# Shaping a nanobody against a DUF2255 protein

Let's begin with our starting design, a nanobody that sits against its target using all three CDR loops. The target is a DUF2255 family protein from Actinomycetes.

Here is the target sequence: MEIATTAWTKDELDAFERVSEIRVAGARRDGSLRSWRIVWHAVVDGQLLVRSVNGPEAQWYVGVLRQLRGGVAWDGEERDVAFVLDDSLDDELDAAYVARYGNGAPTRRLNAEPARGTTLRVDAR

And here is the starting nanobody: QVQLVESGGGLVQAEGSLRLSCLVSGDAFIGYNLGWYRQAPGKQREFVARIYLLGIIKYADSVRGRFTISKDNSKKTLYLQMGSLQPEDTAVYYCRLRSYGDYWGQGTQVTVSS

The structures and effects we discuss come from a prediction model, and real binding may differ. Numbering runs sequentially along each chain and follows no antibody scheme.

In CDR1, Y32 rests on the target's loop residues P56 and E57. In CDR2, L53, L54 and I56 gather around the target's helical L65, with L53 also reaching P56, L54 reaching R66, and I56 reaching L85 on a strand. The nanobody's Y52 lies against that same L85, K58 hydrogen-bonds to its backbone, and R50 forms a salt bridge with the target's D87. In CDR3, R98 pairs with the target's E113, and Y100 touches P114.

Every mutation is in the nanobody, and each candidate is built on and compared with the working design, meaning the highest-ranked one up to that point.

## L53T

L53T is predicted to weaken binding sharply. Leucine at this CDR2 position spans the target's P56 and L65, and with threonine the model cannot place the nanobody reliably. The shorter, more polar side chain probably covers that nonpolar surface poorly.

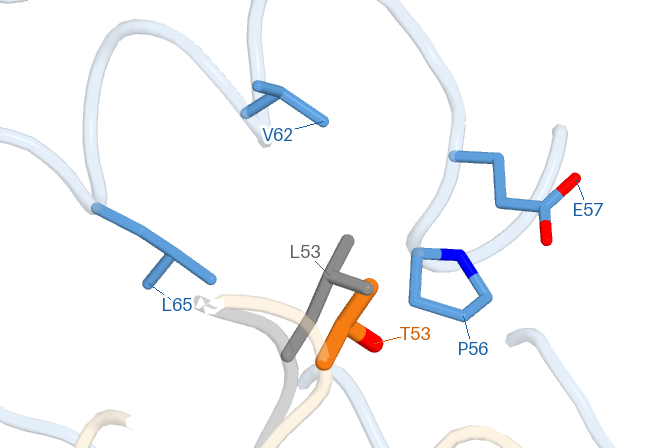
L53T near the target's P56, E57, V62 and L65, with the old side chain in gray, the new one in orange and target residues in blue. The close-ups each come from a single predicted structure, whose polar contacts are dashed; the discussion ignores those that don't recur across predictions.

## L53F

L53F also comes out behind in the prediction, though less severely. Phenylalanine keeps the position hydrophobic, yet the docking is again uncertain. So greasiness alone seems insufficient beside the target's P56 and L65, and shape may matter too.

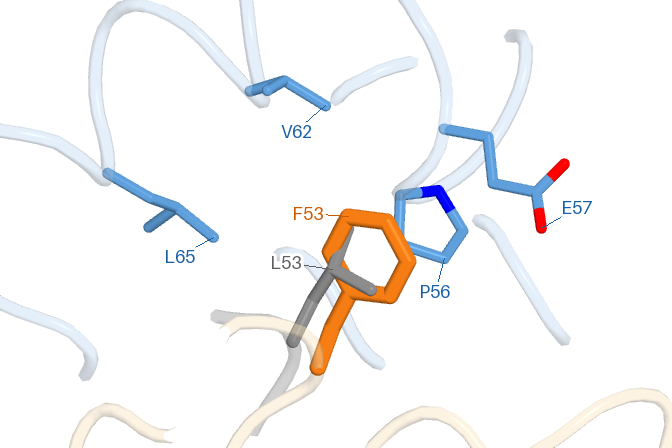
L53F with the target's P56, E57, V62 and L65.

## Y32R

With Y32R, predicted affinity decreases steeply. You might expect arginine to pair with the target's E57, but no dependable complex emerges. The tyrosine ring lies against both P56 and E57, and a flexible, charged chain is likely a poor substitute for that flat face.

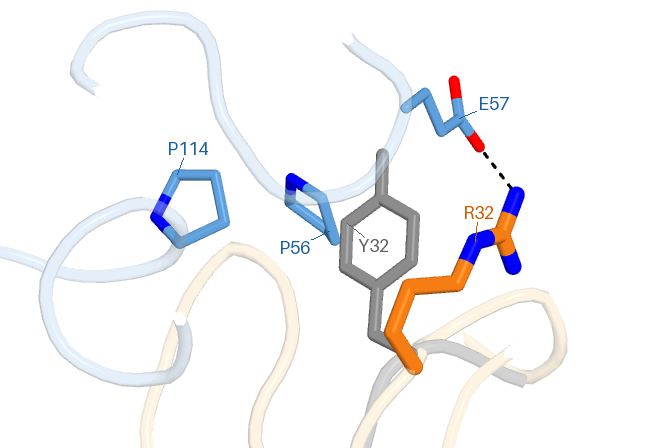
Y32R beside the target's P56, E57 and P114.

## Y52R/L53M

Y52R/L53M ranks far worse than the working design. It replaces the ring on the target's L85 and the leucine on P56 and L65, and the model finds no convincing arrangement. Putting a charge against leucine looks costly, but we cannot separate the two mutations here.

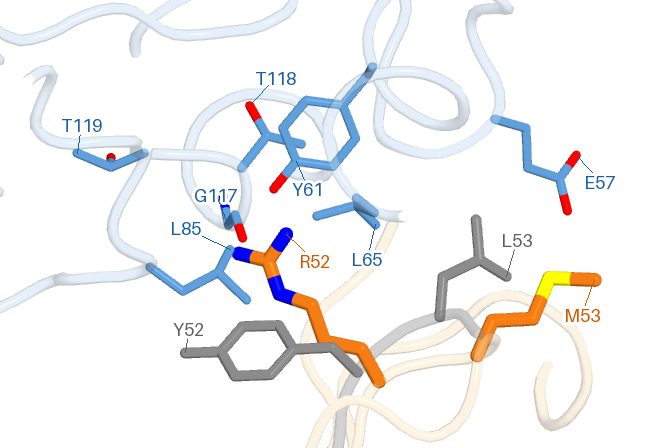
Y52R/L53M laid onto the earlier design's pose, near target residues including E57, Y61, L65 and L85.

## Y32R/Y52L

Y32R/Y52L scores far below the working design. The rings that meet the target's P56, E57 and L85 are gone, and the placement becomes unreliable. Since Y32R does badly alone, we learn little about leucine at 52, except that it offers no rescue.

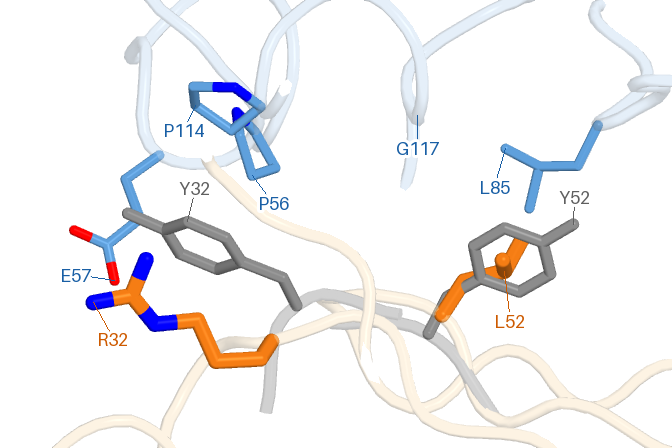
Y32R/Y52L overlaid on the earlier design's pose, with the target's P56, E57, L85, P114 and G117.

## L54G

For L54G, the model predicts much weaker binding. Leucine leans on the target's helix at L65 and R66, whereas glycine has no side chain to offer and may loosen CDR2 as well. The candidate has no well-defined docking.

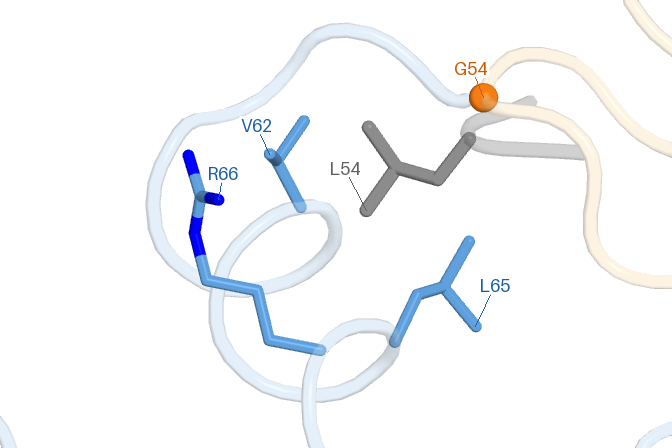
L54G beside the target's V62, L65 and R66.

## Y52A

Y52A falls far behind in the prediction. Only the tyrosine on the target's L85 changes, shrinking to a methyl group, and the model can no longer settle on a complex. That suggests the ring itself is an important support.

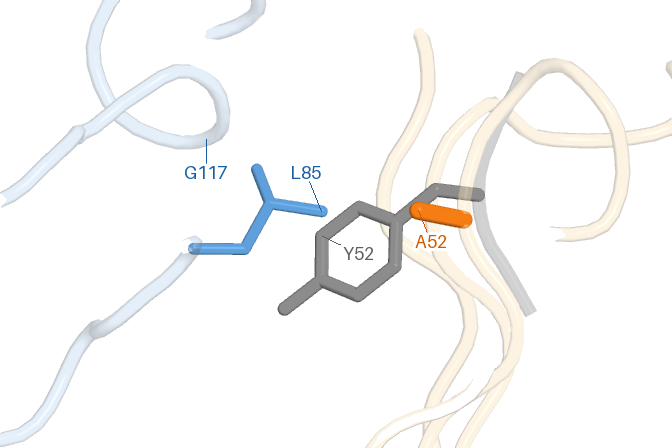
Y52A with the target's L85 and G117.

## F29N

F29N is predicted to strengthen binding greatly, and it becomes the working design. This CDR1 phenylalanine has no consistent contact with the target, and the asparagine only grazes E57.

The gains appear elsewhere. The nanobody's Y32 now hydrogen-bonds to the target's E57, N33 to the backbone of G117, and the framework residue Y37 to D87. Perhaps the smaller, polar residue lets CDR1 settle differently, improving how the whole nanobody sits.

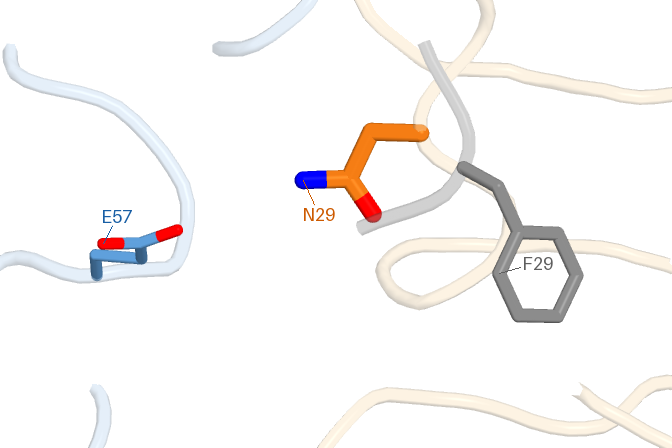
F29N near the target's E57.

## I56D

I56D, made on this new background, ranks far worse. Isoleucine in CDR2 touches the target's L65 and L85, and with aspartate the pose is in doubt. A carboxylate between two leucines would give up water without gaining a partner, which plausibly explains the loss.

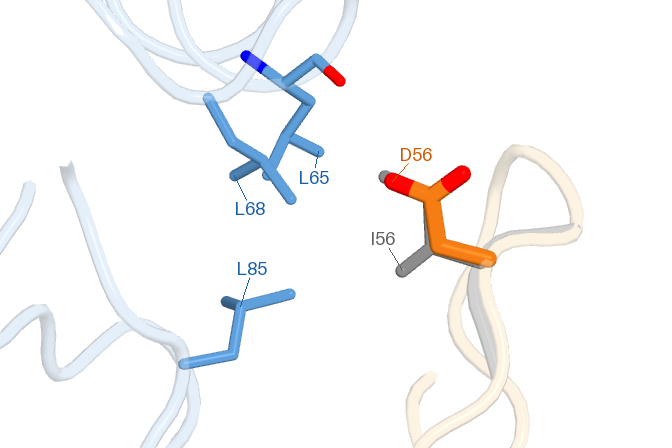
I56D laid onto the earlier design's pose, with the target's L65, L68 and L85.

## I56V

With I56V, predicted affinity increases, and we carry it forward alongside F29N. Valine, one carbon smaller, keeps the contact with the target's L65 but lets go of L85.

The neighbours adjust too. The nanobody's Y37 and R50 now press against the target's D87. L53 trades the target's P56 and L65 for E57, while L54 leaves L65 and lies against V62 and R66. With contacts both lost and gained, the cause is unclear, though a closer fit at D87 may contribute.

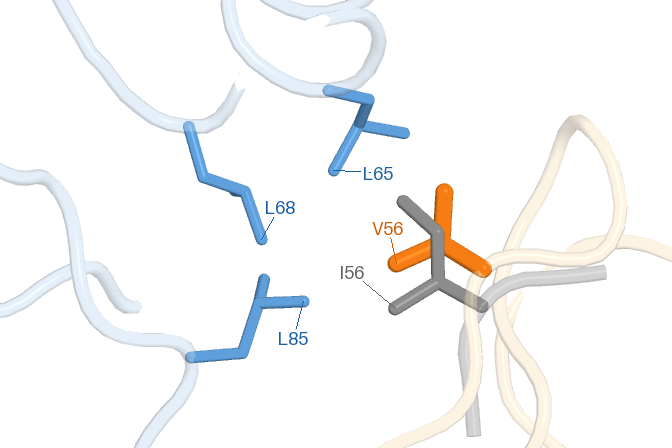
I56V among the target's L65, L68 and L85.

## Y52G

Y52G scores far below the updated working design. Where tyrosine covers the target's L85, glycine makes no lasting contact, and the nanobody shifts position. Y37 and R50 stop pressing on the target's D87, and the R50 salt bridge breaks. The ring therefore seems to help hold these other contacts in register.

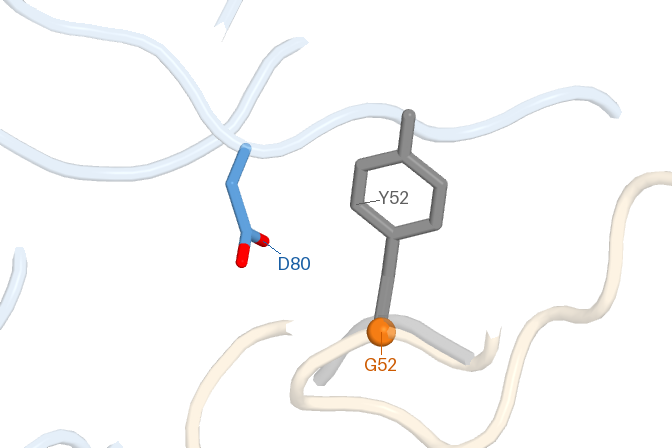
Y52G, with the old binder laid onto the new pose and the target's D80 drawn.

## Y52S/L53Q

Y52S/L53Q is predicted to weaken binding substantially. Polar side chains replace the tyrosine on the target's L85 and the leucine now beside E57, leaving no trustworthy pose. Losing the ring could be enough, so glutamine's share is unknown.

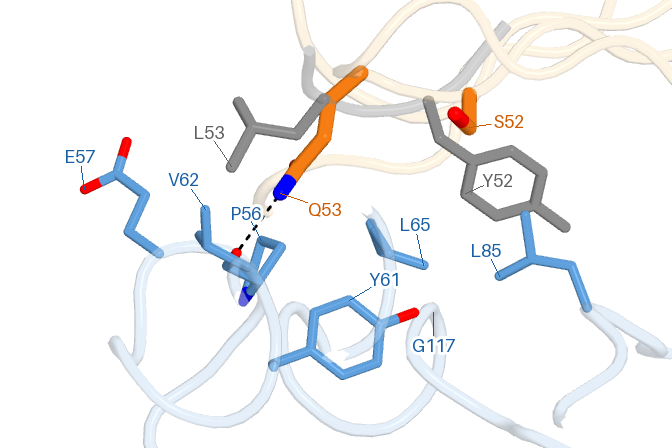
Y52S/L53Q near target residues including P56, E57, L65 and L85.

## L54W

L54W comes out far behind in the prediction. Leucine touches the target's V62 and R66, but tryptophan keeps only V62. The nanobody's R50 also loses its close fit against the target's D87. The bulky ring apparently suits this helix surface poorly and may nudge the rest of CDR2.

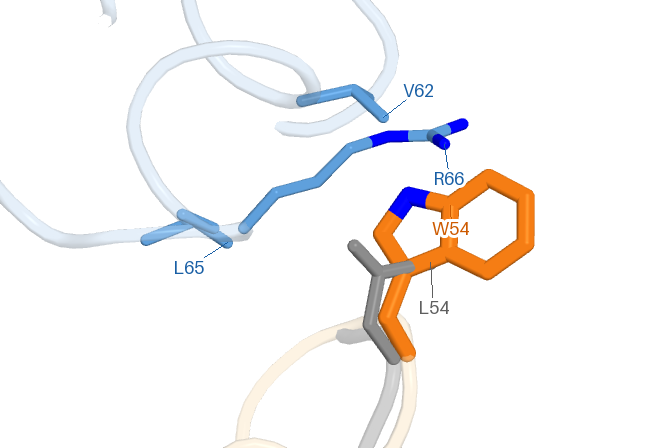
L54W beside the target's V62, L65 and R66.

## Y32W/L53P

Y32W/L53P scores above the working design and takes its place. Tryptophan preserves what tyrosine is doing by this stage, lying against the target's P56, E57 and P114 and hydrogen-bonding to E57. Proline moves position 53's contact from the target's E57 back to L65.

A broader ring may cover the target's prolines better, and a compact, rigid residue may steady CDR2. Neither mutation is tested alone, so the credit belongs to the pair.

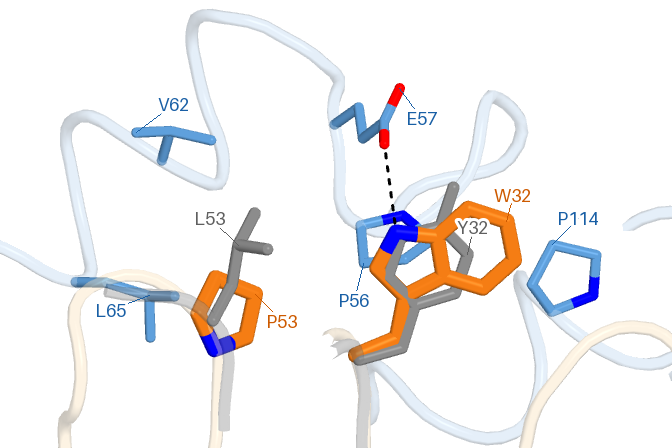
Y32W/L53P with the target's P56, E57, V62, L65 and P114.

## Y52R

Y52R on this background brings a large decrease in predicted affinity. With arginine replacing the ring on the target's L85, the model cannot dock the nanobody with any certainty. Here the mutation is isolated, and it suggests that a long, charged chain cannot stand in for an aromatic face.

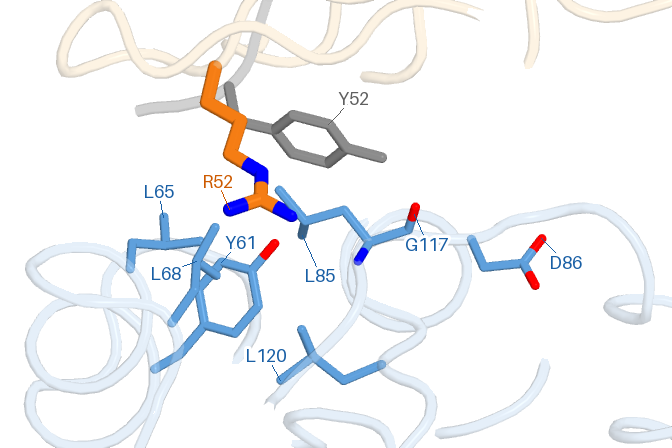
Y52R overlaid on the earlier design's pose, near target residues including Y61, L65, L85 and D86.

## R50K/L54V

R50K/L54V ranks far worse than the working design. Lysine keeps the salt bridge to the target's D87 but lacks arginine's snug contact with it. Valine touches the target's L65 in place of V62 and R66. Either change could be responsible, but retaining the charge pair is not enough to protect this candidate.

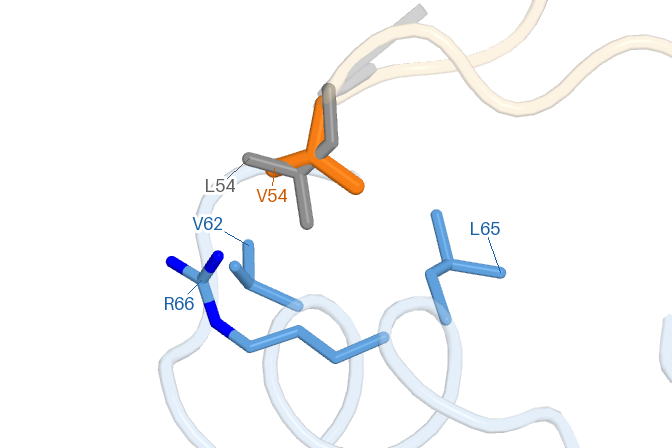
The L54V mutation beside the target's V62, L65 and R66.

## Y52E

Y52E is predicted to bind much more weakly. Glutamate takes the place of the ring against the target's L85, and the placement again becomes doubtful. Both charges fare badly here, as do alanine and glycine, which points to a need for a broad, largely nonpolar surface.

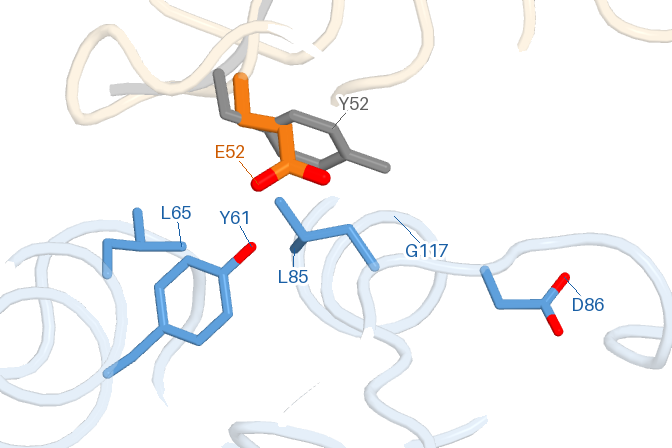
Y52E laid onto the earlier design's pose, near target residues including Y61, L65, L85 and D86.

## What this target wants

The best design overall carries F29N/Y32W/L53P/I56V. It ranks far better than the start, and the model is confident in its interface.

Here is its sequence: QVQLVESGGGLVQAEGSLRLSCLVSGDANIGWNLGWYRQAPGKQREFVARIYPLGVIKYADSVRGRFTISKDNSKKTLYLQMGSLQPEDTAVYYCRLRSYGDYWGQGTQVTVSS

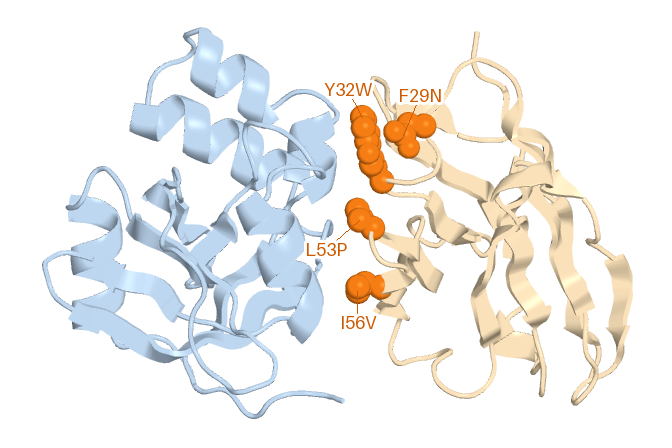
The final complex, with the target in pale blue, the nanobody in pale orange and side chains that differ from the start as orange spheres.

So what do the predictions favor? They favor aromatic rings at two nanobody positions: tyrosine at 52 against the target's L85, and tryptophan or tyrosine at 32 against P56, E57 and P114, with a hydrogen bond to E57. Along the target's V62, L65 and R66, they favor modest nonpolar side chains, namely valine at 56, leucine at 54, and proline at 53 when paired with W32. At the edge, they prefer asparagine to phenylalanine at 29, apparently for its effect on other contacts.

Around this core lies a polar network. The target's D87 meets the nanobody's R50, R96 and Y37, while the nanobody's R98 forms salt bridges with D90 and E113. The nanobody's N33, K58 and R98 hydrogen-bond to the target backbone at G117, L85 and R116, respectively. None of these residues is mutated alone, so their value is inferred from the modelled structure.

Finally, the predictions argue against small or charged residues at 52, arginine at 32, aspartate at 56, threonine or phenylalanine at 53, and glycine or tryptophan at 54. They favor keeping the rings, fitting the helix without excess bulk, and holding on to the target's D87.